Edits to an antibody Fv against the Clostridia toxin HicA

A lysine on a strand of HicA, a toxin of a Clostridia toxin-antitoxin system, meets both an aromatic ring and an acidic side chain of the starting antibody Fv. All structures and effects described here are computed expectations rather than measurements, and real binding may differ.

Target: MGYTFTWDDIEKICRKLGMKKQGKTAVWKGVGPDGIKRTCVIHAKHKGNIGSGLAQKIATRELGFSSVEEMYNFLKAI

Starting Fv: VH: EVQLVQSGAEVKKPGASVKVSCKASGYTSTSKYMYWVRQAPGQGLEWIGEIDYGDGDTNFNEKFKSRATLTVDTSTSTAYLELSSLRSEDTAVYYCARNEERSYWGQGTLVTVSS VL: DIQMTQSPSSLSASVGDRVTITCKASQNINFHVAWFQQKPGKAPKGLIRSANKLDSGVPSRFSGSGSGTDFTLTISSLQPEDFATYYCQQVNEDTGTFGQGTKVEIK

Computed backbone of the complex, before any changes:
């Protein structure tokens, strides 16, 4: 329930994972925490917290964390 | 369960090209990438490159960049490796692979380059 | 390009032995290493991802450790089916360089 993220947080996570921005696009690519090559779209212009449903999708479907909690802990260890 | 089925063995002369296919079937993939790896007789594994099924983006081992082409046909779920200007050193078993809950590999395609 | 150097090139061991294989990256690759097993005439089989995460269906006697440049694959108690060649792979950059392999043979 209580895990919150901004798009700046997602960018930090992607950089720590070693993902790279694809040219001038919003698309980032690289290997996720589960060892699978992943694609994540970062909406850097949007301010504020990402909705909980979108945060769940980013964590598990786009980046390959086992949970939003794992993604939060990864962010905090940066 | 994912299955990767590759095209049959090829015999080529130096200077020719070869195109190896890899058809994916089974469970819906969590990854959009197909990897290509080769192994010359008695030798280790050598990464060739990878292709993103979603946008066709590719990355290559620098050794192969000038001679290798990776493509996908999403309508048939088939990936292709084309290697041009073949040399005898290109004799190897060529594999396609995907990472899902585990790694899935094709059965391998022997390409023999001889004069 | 990132080079991966495995040690040893080969080893002889008995069933029940603890086997350790190491892999050194030419630069920091964080946790982005995978380990594979290959038997003659067969495609490689994935064992470990992200340095220490077992692939689905891999026996728990296999474990991985390390970060940065130095990585280890351990088989805690070698079984008859574990005689094979083992490879590490870096997946940190836009490439996927393999180590040269380690052949594990029966003593």
């Amino acid at each position: 329930m209580g895990y919150t993220f901004t798009w700046d947080d997602i960018e930090k996570i992607c950089r720590k994972l070693g993902m790279k921005k694809q040219g001038k696009t919003a698309v980032w690519k690289g290997v996720g925490p589960d060892g699978i090559k992943r694609t994540c779209v970062i909406h850097a212009k949007h301010k504020g917290n990402i909705g909980s449903g979108l945060a769940q999708k980013i964590a598990t479907r786009e980046l390959g964390f086992s949970s939003v909690e794992e993604m939060y802990n990864f962010l905090k260890a940066i | 369960e994912v299955q990767l089925v590759q095209s049959g063995a090829e015999v080529k002369k130096p200077g020719a090209s070869v195109k190896v296919s890899c058809k994916a079937s089974g469970y819906t993939s969590t990854s959009k990438y197909m990897y290509w790896v080769r192994q010359a007789p008695g030798q280790g594994l050598e990464w060739i490159g990878e292709i993103d099924y979603g946008d066709g983006d590719t990355n290559f081992n620098e050794k192969f960049k000038s001679r290798a082409t990776l493509t996908v046909d999403t309508s048939t779920s088939t990936a292709y490796l084309e290697l041009s200007s073949l040399r005898s050193e290109d004799t190897a078993v060529y594999y396609c692979a995907r990472n899902e809950e585990r790694s899935y590999w094709g059965q391998g395609t022997l390409v023999t380059v001889s004069s | 390009d990132i080079q991966m150097t495995q040690s040893p090139s080969s080893l002889s061991a008995s069933v029940g032995d603890r086997v350790t294989i190491t892999c050194k990256a030419s630069q920091n690759i964080n946790f982005h290493v995978a380990w594979f097993q290959q038997k003659p005439g067969k495609a490689p089989k994935g064992l470990i991802r992200s340095a220490n995460k077992l692939d689905s269906g891999v026996p728990s006697r296999f474990s991985g450790s390390g970060s940065g440049t130095d990585f280890t694959l351990t088989i805690s108690s070698l079984q008859p089916e574990d005689f094979a060649t083992y490879y590490c792979q870096q997946v940190n950059e836009d490439t996927g360089t393999f180590g040269q392999g380690t052949k594990v043979e029966i003593k």

Binder residues carry H: or L: for the heavy or light chain, each numbered sequentially rather than by an antibody scheme; target residues have no prefix. Initially, H:Tyr33 and H:Glu50 hold that lysine, Lys37, while CDR-H2 aspartates pair with Lys29 and the light chain covers Leu17, Val31 and the Pro33 to Gly35 loop. Each variant derives from the parent, the best design so far.

The variant H:Y33W + L:N30Y + L:E93W replaces a CDR-H1 tyrosine lying against Lys37, a CDR-L1 asparagine hydrogen-bonded to the Lys16 backbone, and a CDR-L3 glutamate paired with Lys20. The prediction is that it binds the target better, and it becomes the parent. H:Trp33 stays on Lys37, L:Tyr30 covers Lys16 to Gly18, and L:Trp93 spans Lys29, Gly30, Lys37 and Thr39, with a backbone hydrogen bond to Lys37. L:Phe31 gains Leu17 and Phe74. Broader aromatic packing plausibly outweighs the lost salt bridges to Lys20 and Lys29, though no single edit can be credited.

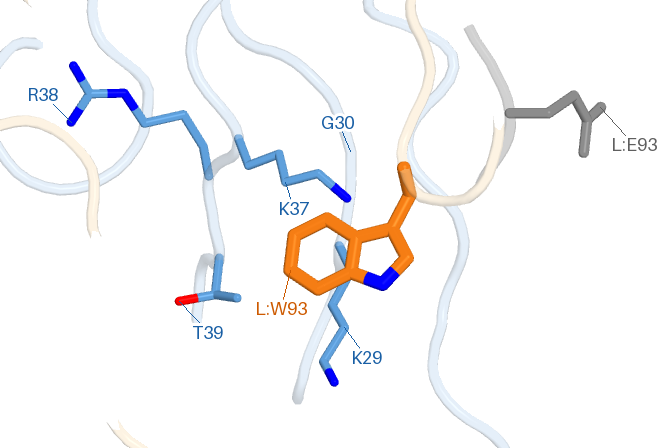
L:E93W, with the old binder laid onto the new pose, shows the old side chain in gray, the new in orange, and target Lys29, Gly30, Lys37 and Thr39 in blue. Here and below, any dashes link polar atoms that lie close in one sampled model; the description keeps to bonds found in a majority of the models.

In H:D57S + H:S103T, the original CDR-H2 aspartate only grazes Lys29, and the CDR-H3 serine has no lasting target contact. The computed effect on binding is a probable improvement, and both edits are carried forward. Neither new residue engages the target, and L:Arg49 loses its packing against Asp34, so the contacts do not explain the gain.

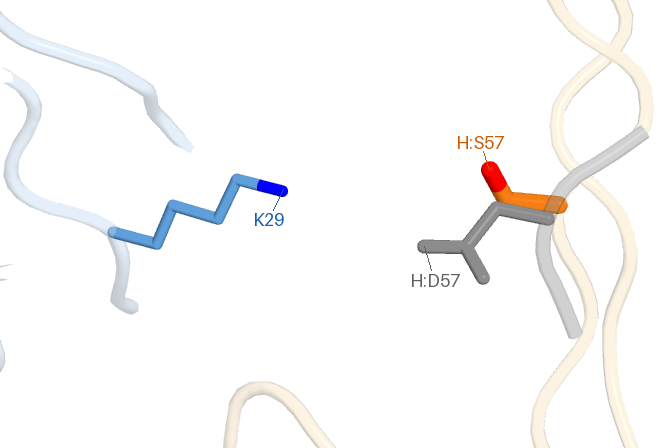
H:D57S is shown with target Lys29.

H:W33D + L:W93I exchanges both tryptophans on Lys37, the latter also covering Lys29 and Gly30. Modelling suggests far poorer binding, and the parent stands. H:Asp33 adds a salt bridge to Lys37, while L:Ile93 keeps the backbone hydrogen bond but stops packing against that lysine. An extra charge seems a poor substitute for large rings along the lysine's hydrocarbon stem.

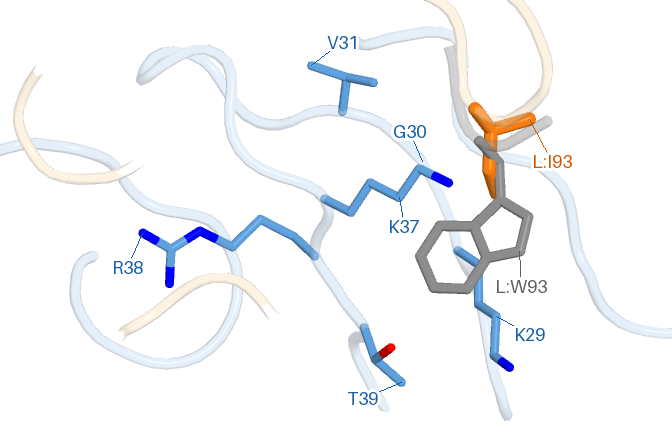
L:W93I is shown with target Lys29, Gly30, Lys37 and Thr39.

H:W33I + H:E100M + L:S50Y alters a tryptophan on Lys37, a CDR-H3 glutamate brushing Ile36, and a CDR-L2 serine hydrogen-bonded to the Pro33 and Gly35 backbone. This binder is predicted to fall far short of the parent. It cannot be placed reliably on the target, so its contacts are unknown. Tyrosine may be too bulky beside the loop, but the other edits could also be responsible.

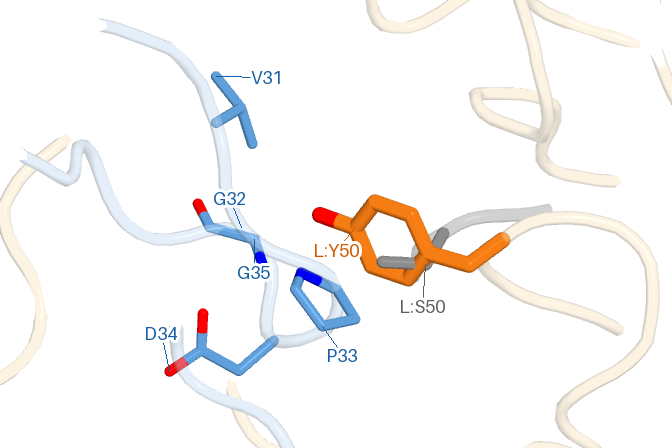
L:S50Y is shown with target Val31 through Gly35.

H:N59D + L:Y30V changes a CDR-H2 asparagine at the fringe of Lys37 and the tyrosine resting on Leu17 and Gly18. Here the expectation is much weaker binding. H:Asp59 remains peripheral, and L:Val30 only skims Lys16 to Gly18, suggesting that valine is too short to replace the ring.

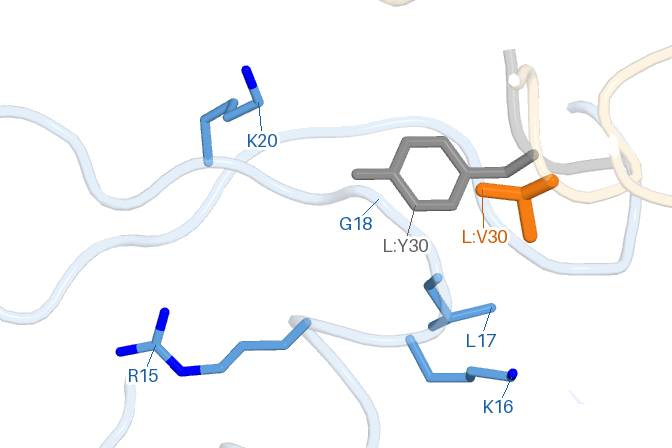
L:Y30V is shown with target Lys16, Leu17 and Gly18.

H:N99G + L:Y30W replaces that same tyrosine and a CDR-H3 asparagine lightly touching Gly35 and Ile36. The computed effect is a probable large impairment. L:Trp30 keeps the packing and adds a hydrogen bond to the Lys16 backbone, while H:Gly99 loses contact. These contacts hardly account for the drop; glycine may loosen CDR-H3, or the larger ring may fit less well.

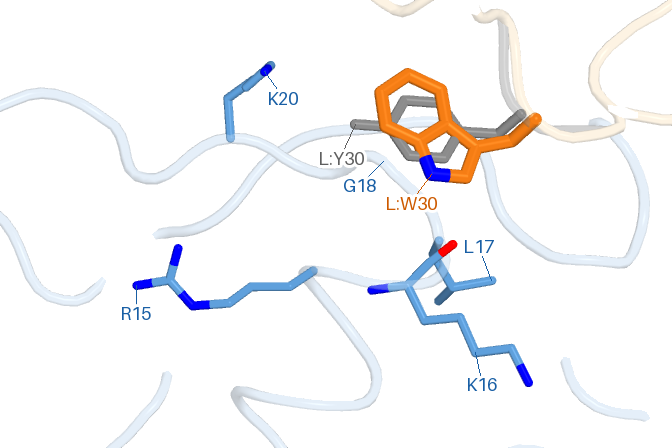
L:Y30W is shown with target Lys16, Leu17 and Gly18.

H:E50H + L:Y30T + L:F31Y edits the CDR-H2 glutamate paired with Lys37, the tyrosine on Leu17 and Gly18, and the CDR-L1 phenylalanine against Leu17, Pro33 and Phe74. Modelling suggests far poorer binding. No dependable bound arrangement emerges. Removing the lysine's counter-charge, shrinking the tyrosine and bringing a hydroxyl to a nonpolar patch are all possible costs.

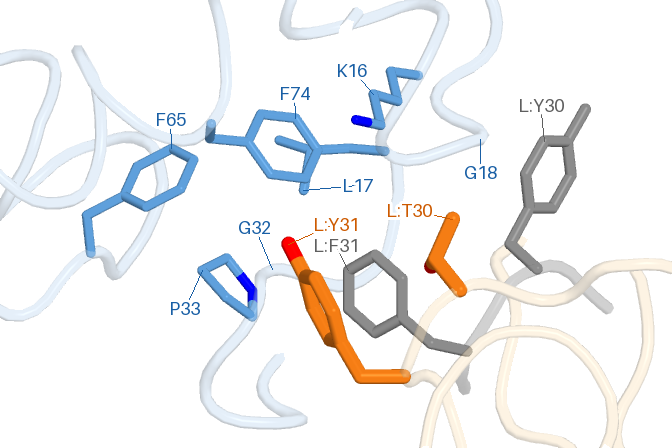
L:F31Y + L:Y30T is shown with target Leu17, Gly18, Pro33 and Phe74.

H:S31P + H:E50D + L:H32N changes a CDR-H1 serine grazing Ile36, the glutamate on Lys37, and a CDR-L1 histidine that lies against Val31 and hydrogen-bonds to the Leu17 and Val31 backbone. This binder is predicted to underperform the parent. H:Asp50 keeps the salt bridge without the packing, H:Pro31 makes no steady contact, and L:Asn32 loses the hydrogen bonds. L:Phe31 leaves Leu17 and Pro33, although L:Trp93 regains Thr39. The shorter aspartate and asparagine probably lack reach.

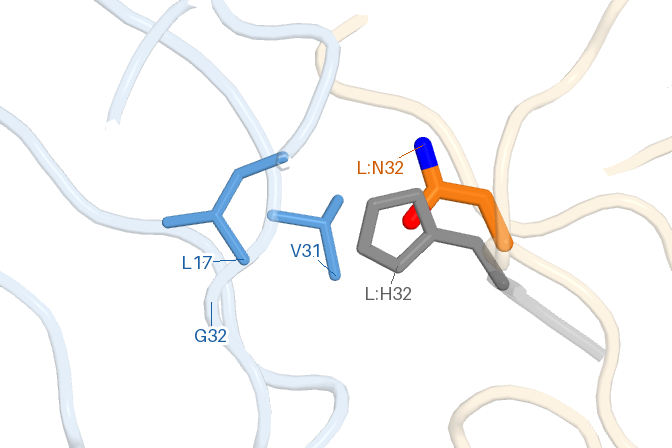
L:H32N is shown with target Leu17, Val31 and Gly32.

L:Y30D + L:F31N substitutes the adjacent rings that together cover Leu17, Gly18, Pro33 and Phe74. The prediction for this variant is much worse binding. Neither new residue holds the target, and the pose shifts: H:Trp33 reaches Lys29 and Thr39, H:Asp52 pairs with Lys29, and L:His32 and L:Arg49 lose their hydrogen bonds to the target backbone. The rings appear to anchor the light chain on this largely nonpolar surface.

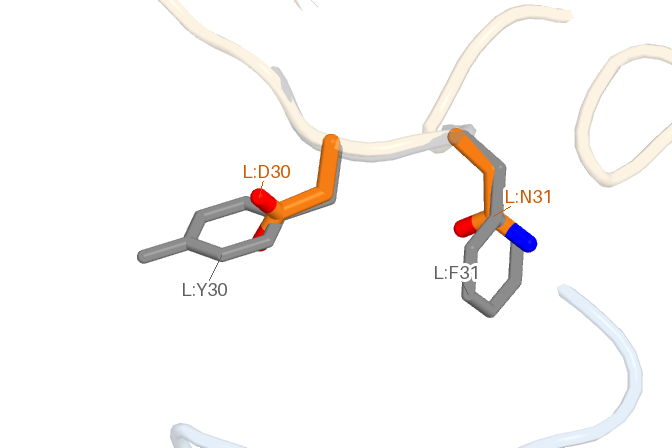
L:F31N + L:Y30D is shown with the old binder laid onto the new pose and no target residue near enough to draw.

L:N92S + L:G96W alters two CDR-L3 residues, an asparagine skimming Val31 and Lys37 and a glycine without stable target contact. The computed effect is a probable improvement, and this variant becomes the parent. L:Ser92 remains marginal and L:Trp96 does not engage the target. Elsewhere, H:Tyr35 now packs against Lys37, H:Asn99 hydrogen-bonds to the Gly35 backbone, and L:Trp93 reaches Thr39. The benefit is likely indirect, perhaps from firmer support of the neighbouring loops.

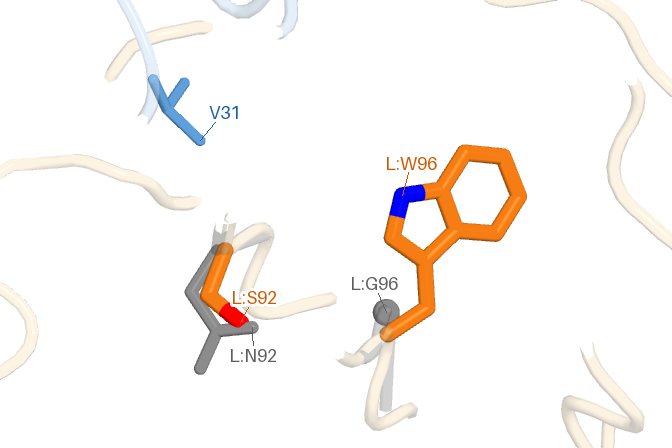
L:N92S + L:G96W is shown with target Val31.

H:N99M + L:T95S replaces the asparagine now bonded to Gly35 and a CDR-L3 threonine outside the contact surface. Modelling suggests essentially unchanged binding, and the parent is kept. H:Met99 merely brushes Gly35 and Ile36, and L:Ser95 stays uninvolved, so the lost hydrogen bond seems to contribute little.

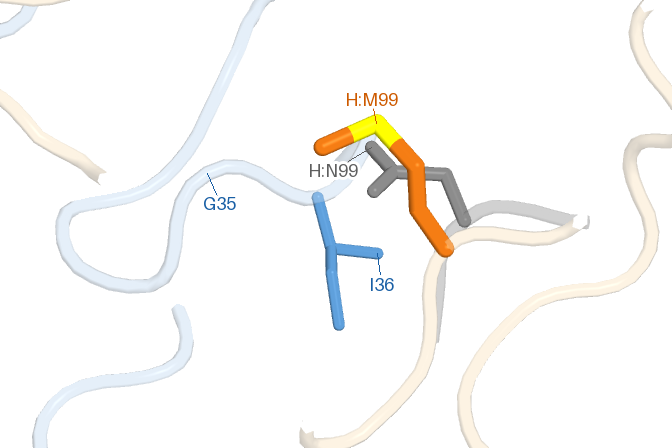
H:N99M is shown with target Gly35 and Ile36.

L:S50N + L:D94N edits the serine bonded to the Pro33 and Gly35 backbone and a CDR-L3 aspartate at the edge of Lys37. This binder is predicted to trail the parent by a wide margin. L:Asn50 keeps only the bond to Pro33, and L:Asn94 loses touch. Serine's small hydroxyl-bearing side chain may suit the loop best, though removing negative charge near Lys37 could also matter.

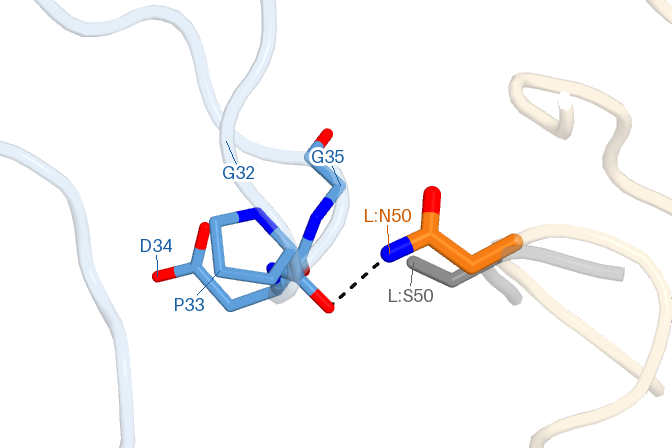
L:S50N is shown with target Gly32 through Gly35.

H:Y35P + L:R49K changes a CDR-H1 tyrosine against Lys37 and a framework arginine hydrogen-bonded to the Asp34 backbone. The expectation here is weaker binding. Both interactions disappear, as do those of H:Asn99 with Gly35 and L:Trp93 with Thr39. Proline may disturb the local backbone, and lysine may not reproduce arginine's hydrogen-bonding geometry.

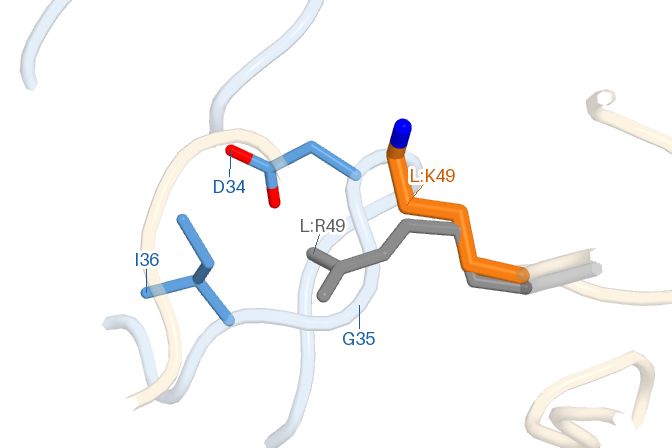
L:R49K is shown with target Asp34, Gly35 and Ile36.

H:W33F + L:Y30N exchanges the heavy-chain tryptophan on Lys37 and returns the tyrosine on Leu17 and Gly18 to asparagine. The computed effect is a probable impairment. H:Phe33 still meets Lys37, but H:Tyr35 no longer does, and L:Asn30 trades packing for its original hydrogen bond to the Lys16 backbone. Both smaller residues probably bury less surface.

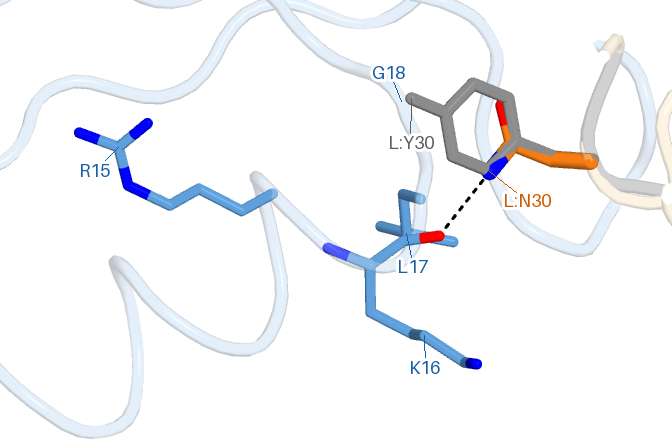
L:Y30N is shown with target Arg15 through Gly18.

H:E100D + L:H32R alters the glutamate grazing Ile36 and the histidine bonded to the Leu17 and Val31 backbone. Modelling suggests poorer binding. H:Asp100 stays marginal, L:Arg32 rests on Val31 without the hydrogen bonds, and L:Phe31 exchanges Phe74 for Gly32. Since asparagine also loses these bonds, histidine's particular size and geometry seem to matter.

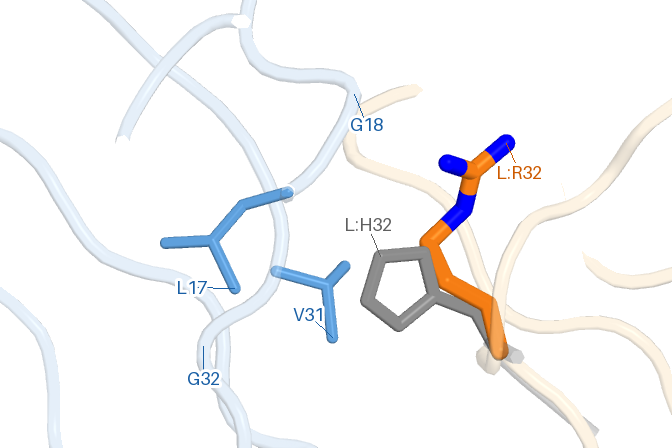
L:H32R is shown with target Leu17, Gly18, Val31 and Gly32.

H:W33Y + L:Y30Q returns the tryptophan on Lys37 to tyrosine and replaces the ring on Leu17 and Gly18. This binder is predicted to underperform the parent. Both new residues keep those partners, but H:Tyr35 again loses Lys37. Tryptophan may organize the lysine's surroundings better than a smaller ring, although the two edits are not separated.

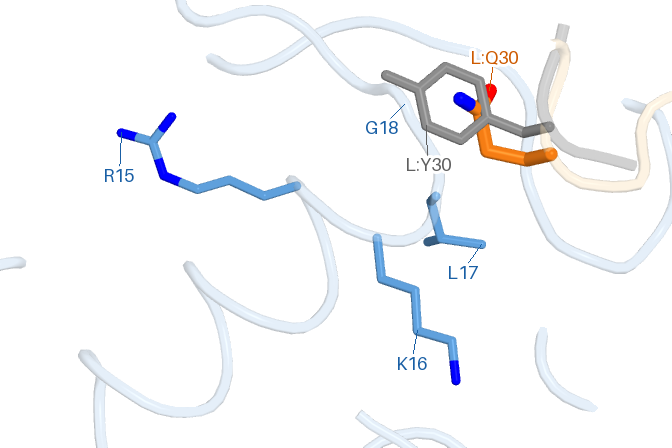
L:Y30Q is shown with target Arg15 through Gly18.

The best design overall is H:Y33W + H:D57S + H:S103T + L:N30Y + L:N92S + L:E93W + L:G96W. It has a confidently modelled interface and is predicted to bind far better than the starting Fv.

Final Fv: VH: EVQLVQSGAEVKKPGASVKVSCKASGYTSTSKWMYWVRQAPGQGLEWIGEIDYGDGSTNFNEKFKSRATLTVDTSTSTAYLELSSLRSEDTAVYYCARNEERTYWGQGTLVTVSS VL: DIQMTQSPSSLSASVGDRVTITCKASQNIYFHVAWFQQKPGKAPKGLIRSANKLDSGVPSRFSGSGSGTDFTLTISSLQPEDFATYYCQQVSWDTWTFGQGTKVEIK

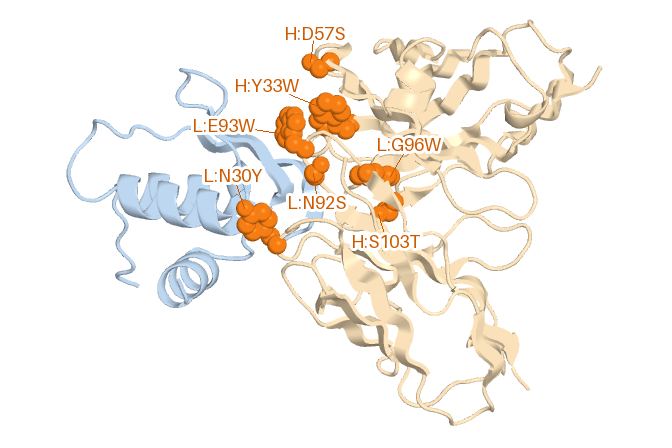
The whole final complex shows the target in pale blue, the binder in pale orange, and side chains that differ from the start as orange spheres.

The predictions favor surrounding Lys37 with aromatic side chains, H:Trp33, H:Tyr35 and L:Trp93, while H:Glu50 supplies the counter-charge. They also favor L:Tyr30 over Leu17 and Gly18, and nonpolar L:Phe31 against Leu17, Pro33 and Phe74. The target's exposed backbone suits closely fitted hydrogen-bonding groups at L:His32, L:Arg49 and L:Ser50. L:Val91 on Val31 and L:Lys53 at Pro33 and Glu70 complete the main contacts but are untested, and L:Ser92 with L:Trp96 appears to help indirectly.

Because the edits come in groups, these individual preferences remain inferences. Salt bridges to Lys20 and Lys29 look dispensable, and H:Asn99 appears to tolerate methionine. The predictions disfavor shrinking the interface rings, trading them for polar or charged groups, and resizing the light-chain residues that hydrogen-bond to the target backbone.